# Side-chain changes in a nanobody modelled against an ABM domain protein

The target is an ABM domain-containing protein from Chloroflexota, and the sequence used may be just one domain of it. The site is a surface where a helical segment lies alongside a strand near the C-terminus. The binder is a nanobody (VHH).

Target sequence: MGIRLVVSMQALPGKREVFIEESRQNAARVQNEKGCIEFKYLQDIEDPDNFILLENWADQESLELHWEGLRSRPPRSEEIRIMHGMERYEYTEGN

Starting nanobody: EVQLVESGGGLVQAGGSLRLSCVASGITLERHFLAWYRQPPGNERDWVATIFRTQIQYADSVKGRFTVSRDNAKNTLYLQMNSLEPEDTATYYCWDLMEPIWGQGTLVTVSS

Predicted complex (target, then binder):
Amino acid sequence: MGIRLVVSMQALPGKREVFIEESRQNAARVQNEKGCIEFKYLQDIEDPDNFILLENWADQESLELHWEGLRSRPPRSEEIRIMHGMERYEYTEGN
Amino acid sequence: EVQLVESGGGLVQAGGSLRLSCVASGITLERHFLAWYRQPPGNERDWVATIFRTQIQYADSVKGRFTVSRDNAKNTLYLQMNSLEPEDTATYYCWDLMEPIWGQGTLVTVSS
């Protein structure tokens, strides 16, 4: 059972370029993790400080390994961005 | 020093109800993206529900039976479980996405 996460967030005033660069580096790293099918940041064309992170994980075990990895890293700073929401969708992925 | 402590689990007969609590320290729950998960014996953790401010989302398997609420004054997240079934037997966990930590969990056993 695959997992789709849709995470909405906003870069704080003056932090857009730092957020983009940090996010680019984060996506490059996470895309190589076990079970990561997609990990992509998208920018809102009408409000360039708003972003969506699309995550797609093969199973819950892979997502939990990803979360365990987050605990070994410094916490993400709320001085750069804030989260507005997250949606989770579970699905049966076709081959 | 962020901590999440689950409680309220126990043995209950099918059709019964339980209310789980998750008391937080070191964070303000109202500002965090929180979830309930459960782990049936010998299986992976299953997502149960997510709450962020007023936005709540439930897994299909519990929709209509389980209700999430938060008491900001007590910094406590609740899971009201009604119409319990044996397949709801699991260790239930409170989880914080923004500070990825797991509580110790609380065991719910639903007997037929």

Residues are numbered sequentially along each chain, with no antibody numbering scheme. Every effect described here comes from comparing computed models of the complex, so neither the structures nor the outcomes are measured.

The helical side of the site includes target Q60, E61, E64, W67, L70 and R71, while the strand runs from M83 to E90. In the starting model, nanobody Y37, W95 and W102 gather around target W67, and nanobody R45 forms a salt bridge with target E64. Nanobody F33, F52 and L97 lie against the strand between M83 and M86. Further along it, target R88 meets nanobody Y37, W47 and Q57.

Each trial makes one mutation in the nanobody and compares the result with the working design, meaning the best sequence up to that point.

## CDR2 and CDR3 across the strand and helix

Trial 1 makes the CDR3 mutation L97R, and the modelled interaction gets weaker. The leucine rests against target M83 and M86, a natural pairing of nonpolar side chains. Arginine is longer and ends in a charged group, which may be hard to accommodate in this particular design. The variant has no reliable placement on the target, so its contacts cannot be read, and L97 stays.

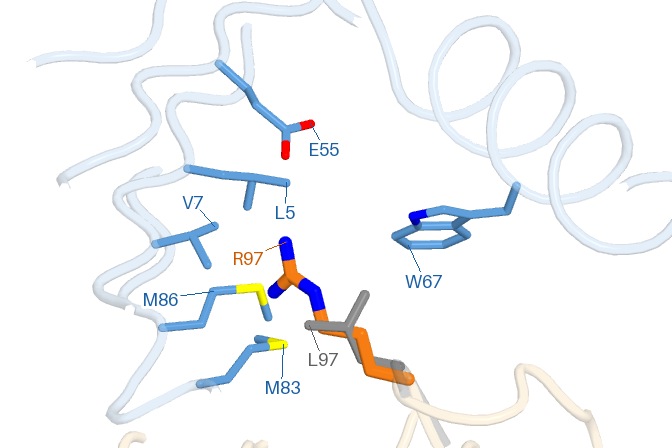
L97R laid onto the earlier design's pose near target E55, W67, M83 and M86, with the old side chain in gray, the new one in orange and target residues in blue. Dashes in these pictures mark polar contacts in a single prediction; the text goes by what most predictions agree on, which may be fewer bonds.

In trial 2, Q55H in CDR2 weakens the modelled interaction. The glutamine only grazes target H84, G85 and M86, and the histidine variant is not positioned with any certainty. A rigid ring may suit this edge less well than a flexible chain, but such marginal contacts do little to explain the loss.

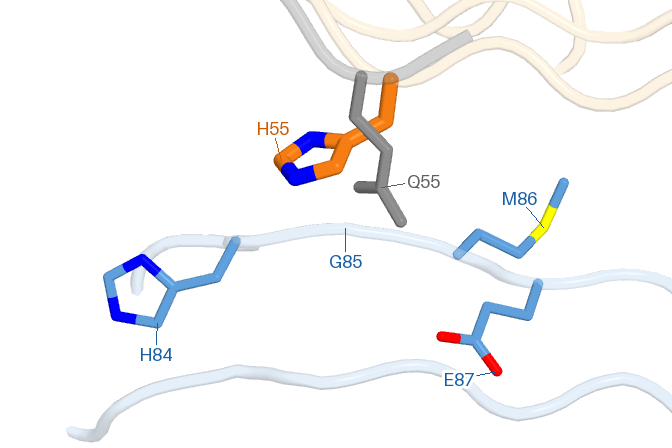
Q55H beside target H84, G85, M86 and E87.

Trial 3 tests Q57N, also in CDR2, and gives a weaker modelled interaction. Q57 makes a hydrogen bond to the backbone of target R88. Asparagine keeps the amide but is one methylene shorter, so it plausibly falls short of that backbone. The model does not settle on a binding arrangement for the variant.

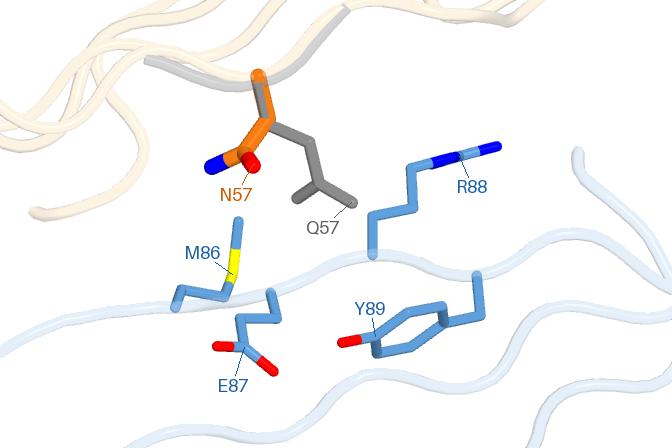
Q57N superimposed on the earlier design's pose, with target M86 to Y89.

With W95Y in CDR3, trial 4, the modelled interaction becomes weaker. Nanobody W95 packs against target W67, whereas the tyrosine variant cannot be placed dependably. Tyrosine is still aromatic, but its smaller ring probably covers less of the target's tryptophan.

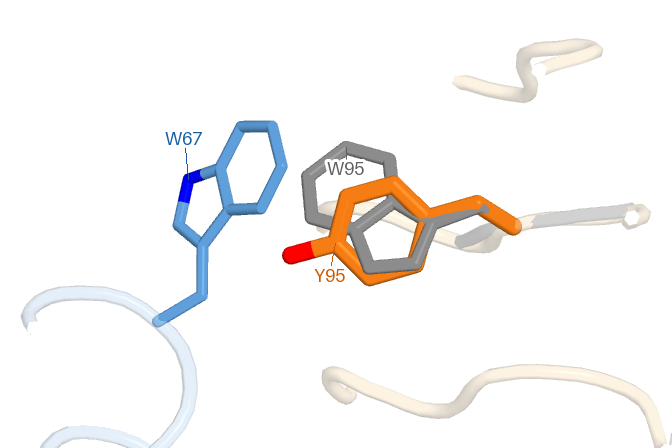
W95Y laid onto the earlier design's pose, next to target W67.

Trial 5 returns to CDR2 with Q57E, which weakens the modelled interaction. Glutamate has the reach of glutamine but cannot donate a hydrogen bond, as the link to the backbone of target R88 may require. It would also bring a negative charge near target E87. Both explanations are inferences, since the variant's position on the target is uncertain.

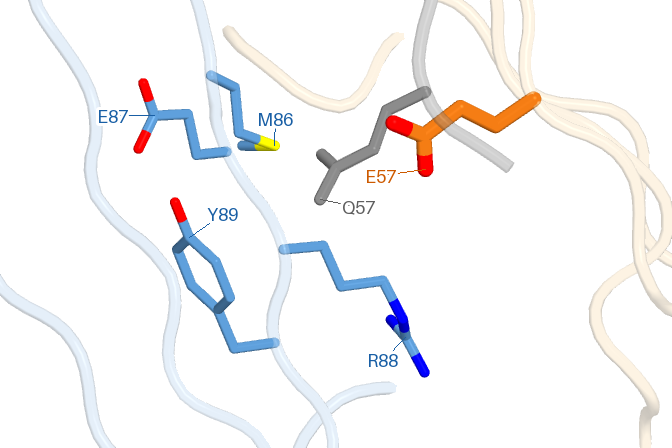
Q57E alongside target M86, E87, R88 and Y89.

The mutation in trial 6 is P100W, in CDR3, and the modelled interaction comes out weaker. The proline lies against target L70, and its backbone forms a hydrogen bond with target R71. No trustworthy arrangement emerges with tryptophan, whose broad, rigid rings may be too bulky for this spot on the helix.

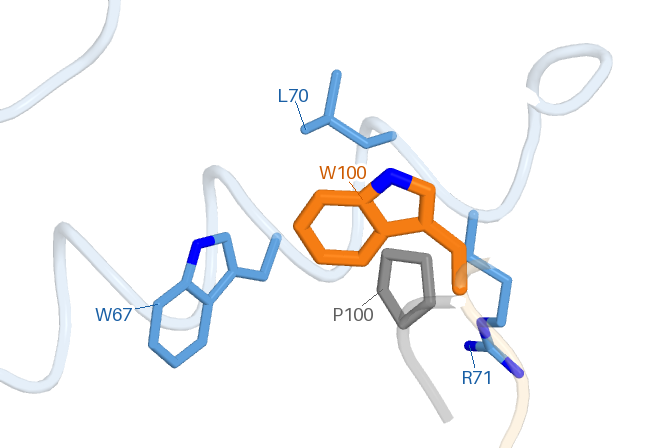
P100W near target W67, L70 and R71.

Trial 7 introduces L97K in CDR3, and the modelled interaction weakens. As in trial 1, a long, positively charged side chain replaces the leucine on target M83 and M86, and the model loses its certainty about where the nanobody sits. The leucine's nonpolar contact seems hard to give up in the starting sequence, which remains the working design.

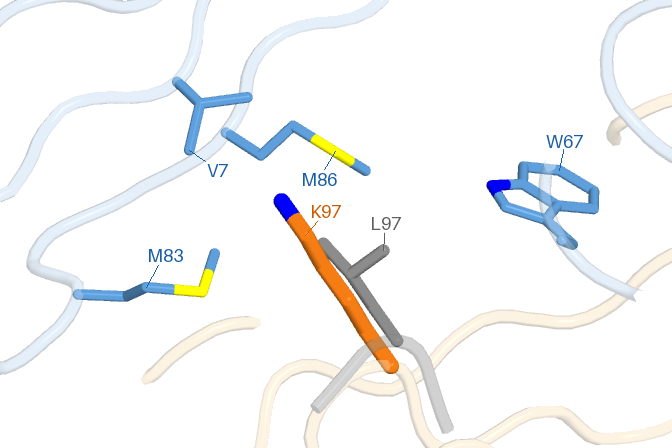
L97K overlaid on the earlier design's pose, among target V7, W67, M83 and M86.

## CDR1 and CDR2 over the M83–M86 stretch

Trial 8 makes F33I in CDR1, and the modelled interaction gets stronger. Phenylalanine and isoleucine both pack against target G85 and M86, so a change of partners does not account for the gain. Glycine has no side chain and lets a neighbour approach the strand closely, and a compact, branched residue may fit there more comfortably than a ring. F33I enters the working design.

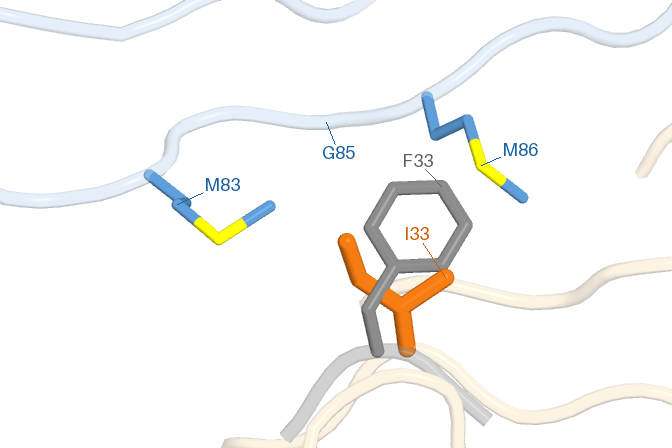
F33I against target M83, G85 and M86.

In trial 9, F52W in CDR2 makes the modelled interaction much weaker. F52 lies on target H84 and G85 in the working design, but the tryptophan variant has no well-defined binding position. The larger ring system may crowd the strand, although no contacts are available to confirm this.

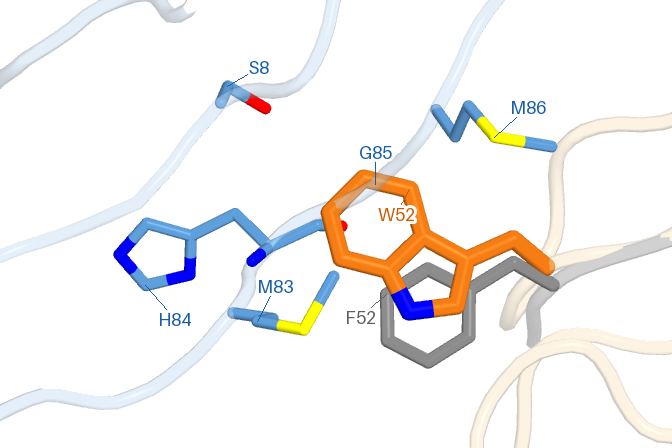
F52W laid onto the earlier design's pose, with target S8 and M83 to M86.

Trial 10 tests I33D in CDR1, and the modelled interaction is far weaker. The isoleucine covers target G85 and M86, neither of which offers a charge to pair with aspartate. Burying a carboxylate there would probably cost its hydration for little return, and the model finds no convincing placement.

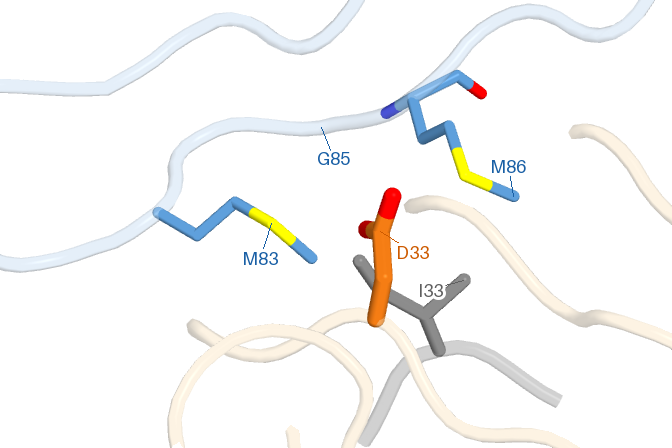
I33D facing target M83, G85 and M86.

I33S follows in trial 11 and greatly weakens the modelled interaction. Serine is uncharged, yet it too leaves the complex poorly defined, presumably because it is too small and polar to replace the isoleucine's packing on target G85 and M86. The variants at position 33 together suggest a need for nonpolar bulk, with isoleucine a better shape than phenylalanine. I33 is retained.

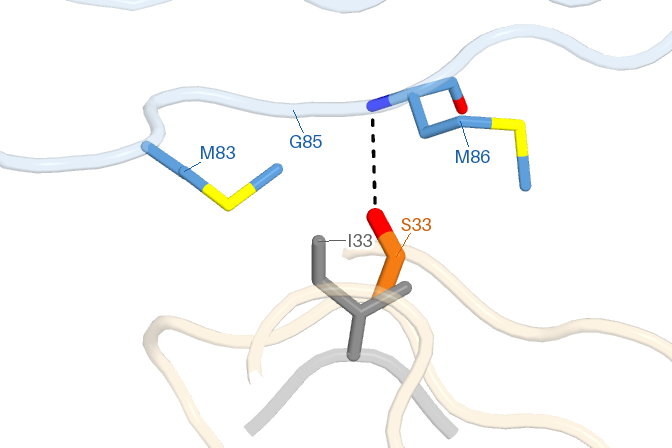
I33S at target M83, G85 and M86.

## CDR3 between the helix and the methionines

For P100N in CDR3, trial 12, the modelled interaction is much weaker. In the current working design the proline packs against target R71. Asparagine exchanges a nonpolar ring for a polar amide and frees the backbone, and either change could unsettle the loop. The variant is not placed reliably enough to distinguish the two.

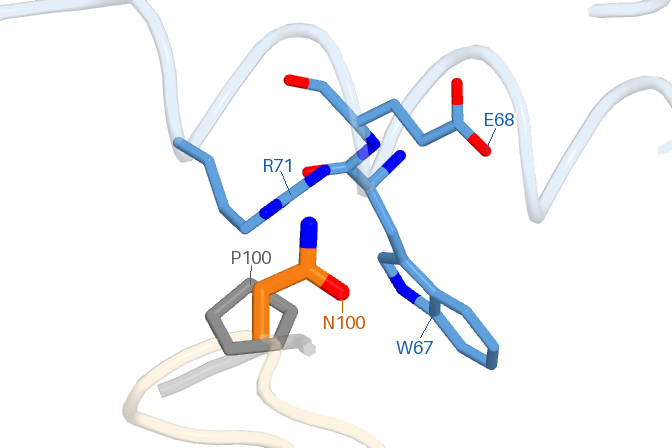
P100N superimposed on the earlier design's pose, near target W67, E68 and R71.

Trial 13 makes M98K in CDR3, and the modelled interaction weakens sharply. The methionine just brushes target E78, so a lysine might be expected to find a favourable charge partner. Instead, the nanobody's position becomes uncertain. The methionine's faint contact does not explain so large an effect, and M98 stays.

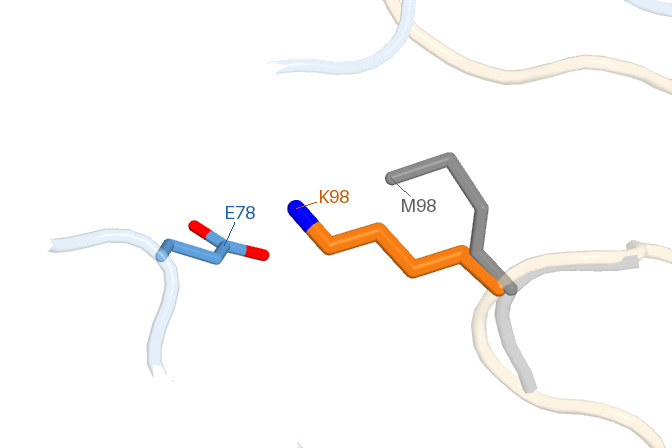
M98K laid onto the earlier design's pose, beside target E78.

In trial 14, P100L in CDR3 strengthens the modelled interaction. Where the proline packs only on target R71, leucine lies against W67, L70 and R71, and its backbone forms a hydrogen bond with R71. A medium-sized aliphatic side chain appears to suit this largely nonpolar patch, with more reach than proline, less bulk than tryptophan and none of asparagine's polarity. P100L is carried forward alongside F33I.

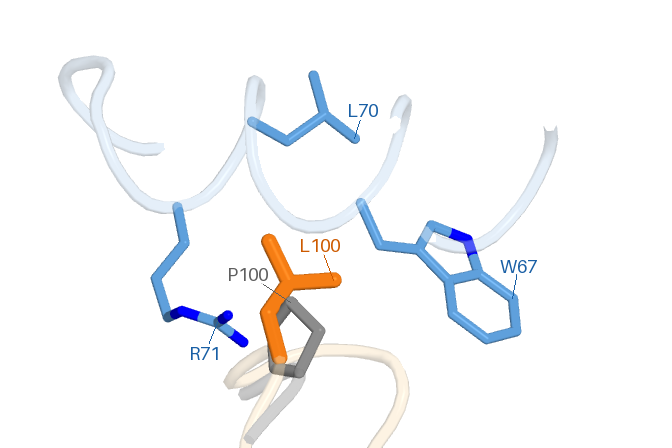
P100L against target W67, L70 and R71.

Trial 15 applies L97R in CDR3 to this updated design, and the modelled interaction becomes stronger. The leucine here touches target W67 and M86, while the arginine packs on M83 and M86, presumably through the hydrocarbon part of its side chain. No salt bridge is seen for it.

Other contacts shift too. Nanobody I33 gains packing on target G85 and nanobody M98 on target M83, while nanobody F52 loses its contacts with both. Nanobody E44 comes close to the like-charged target D59.

The same mutation weakens the modelled interaction in trial 1, and the two backgrounds differ only by F33I and P100L. One or both may position the nanobody so that arginine fits, but these trials do not separate their roles. L97R joins the working design.

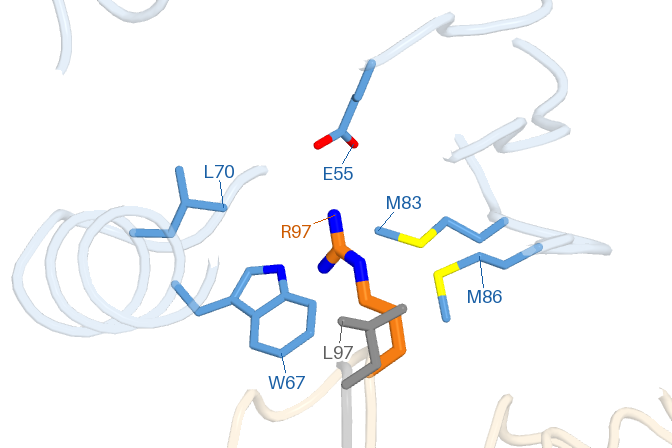
L97R among target E55, W67, L70, M83 and M86.

## Positions along the target strand

Trial 16 tests Q55R in CDR2 and yields a stronger modelled interaction. Neither the glutamine nor the arginine keeps a steady contact with the target. The only new contact lies elsewhere, a hydrogen bond from framework E44 to the backbone of target Q60. The effect may therefore be indirect, and the local contacts do not explain it. Q55R is kept.

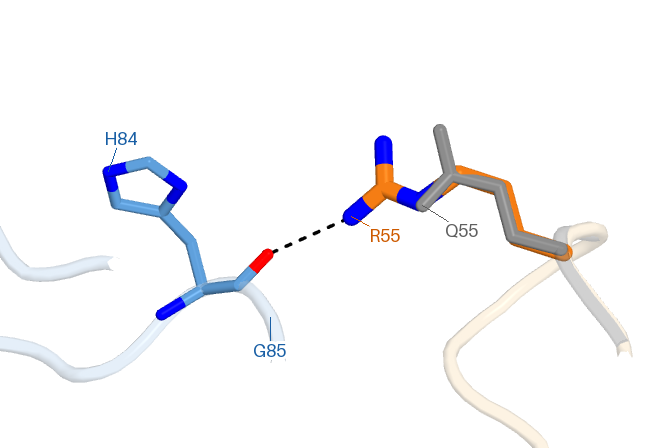
Q55R near target H84 and G85.

With R97F in CDR3, trial 17, the modelled interaction is essentially unchanged. Phenylalanine keeps the arginine's packing on target M83 and M86 and also reaches target V7 and W67, while nanobody F52 regains target G85. In exchange, nanobody W95 loses target M86, nanobody M98 loses target M83, and nanobody E44 gives up a hydrogen bond to the backbone of target E61. The gains and losses seem to cancel, which suggests that a positive charge is not essential at position 97. The working design keeps R97.

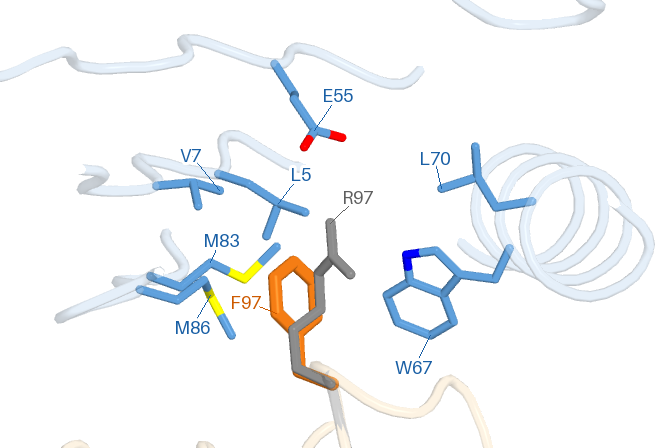
R97F surrounded by target L5, V7, E55, W67, L70, M83 and M86.

Trial 18 makes Q57Y in CDR2, and the modelled interaction gets far weaker. Q57 now packs against target E87 as well as hydrogen-bonding to the backbone of R88. A bulky tyrosine probably cannot present its hydroxyl where the amide sits, and the variant has no dependable binding position. Q57 stays.

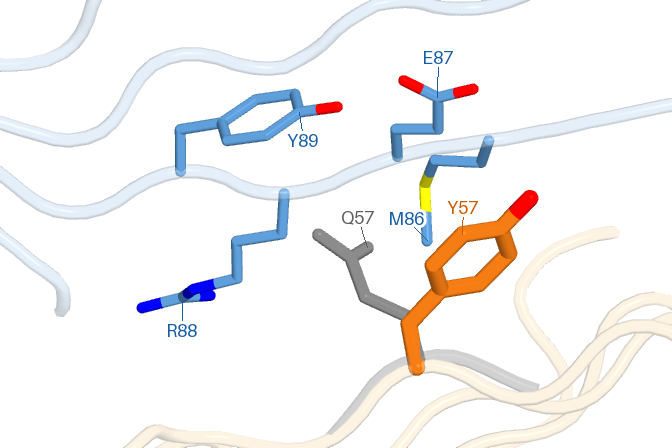
Q57Y overlaid on the earlier design's pose, along target M86 to Y89.

## The assembled interface

The best design overall carries F33I, Q55R, L97R and P100L. Its modelled interaction is far stronger than that of the starting nanobody, and its interface is predicted with confidence.

Final nanobody: EVQLVESGGGLVQAGGSLRLSCVASGITLERHILAWYRQPPGNERDWVATIFRTRIQYADSVKGRFTVSRDNAKNTLYLQMNSLEPEDTATYYCWDRMELIWGQGTLVTVSS

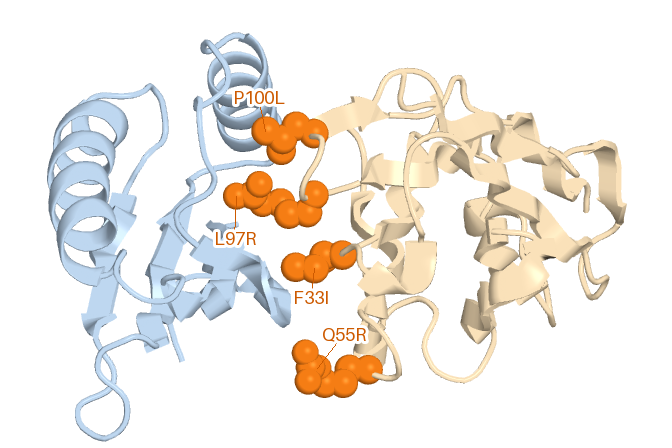
The whole final complex, with the target in pale blue, the nanobody in pale orange and the side chains that differ from the start as orange spheres.

## What the target wants from a binder

On the strand, the predictions favor nonpolar packing over target M83 to M86. Nanobody position 33 does best with a compact, branched isoleucine, and position 52 prefers phenylalanine to tryptophan. Position 97 accepts arginine or phenylalanine against the methionines once I33 and L100 are present, although arginine and lysine both fare worse than leucine in the starting sequence. At the backbone of target R88, glutamine at position 57 outperforms shorter, acidic and aromatic replacements.

On the helix, the predictions favor tryptophan at nanobody position 95 against target W67, and leucine at position 100 across W67, L70 and R71. The framework adds Y37 and W102 on target W67, Y37 and W47 at target R88, a salt bridge from R45 to target E64, and hydrogen bonds from E44 to the backbone of target Q60 and E61. These framework residues are never varied, so their individual importance is untested.

The models argue against small polar or acidic residues at nanobody position 33, tryptophan at 52 or 100, asparagine at 100 and a smaller ring at 95. They also prefer methionine to lysine at 98, and arginine to glutamine at 55, where histidine is unfavourable, for reasons the contacts leave open. A mutation that is disfavoured in one background can be worth testing again after other interface residues change.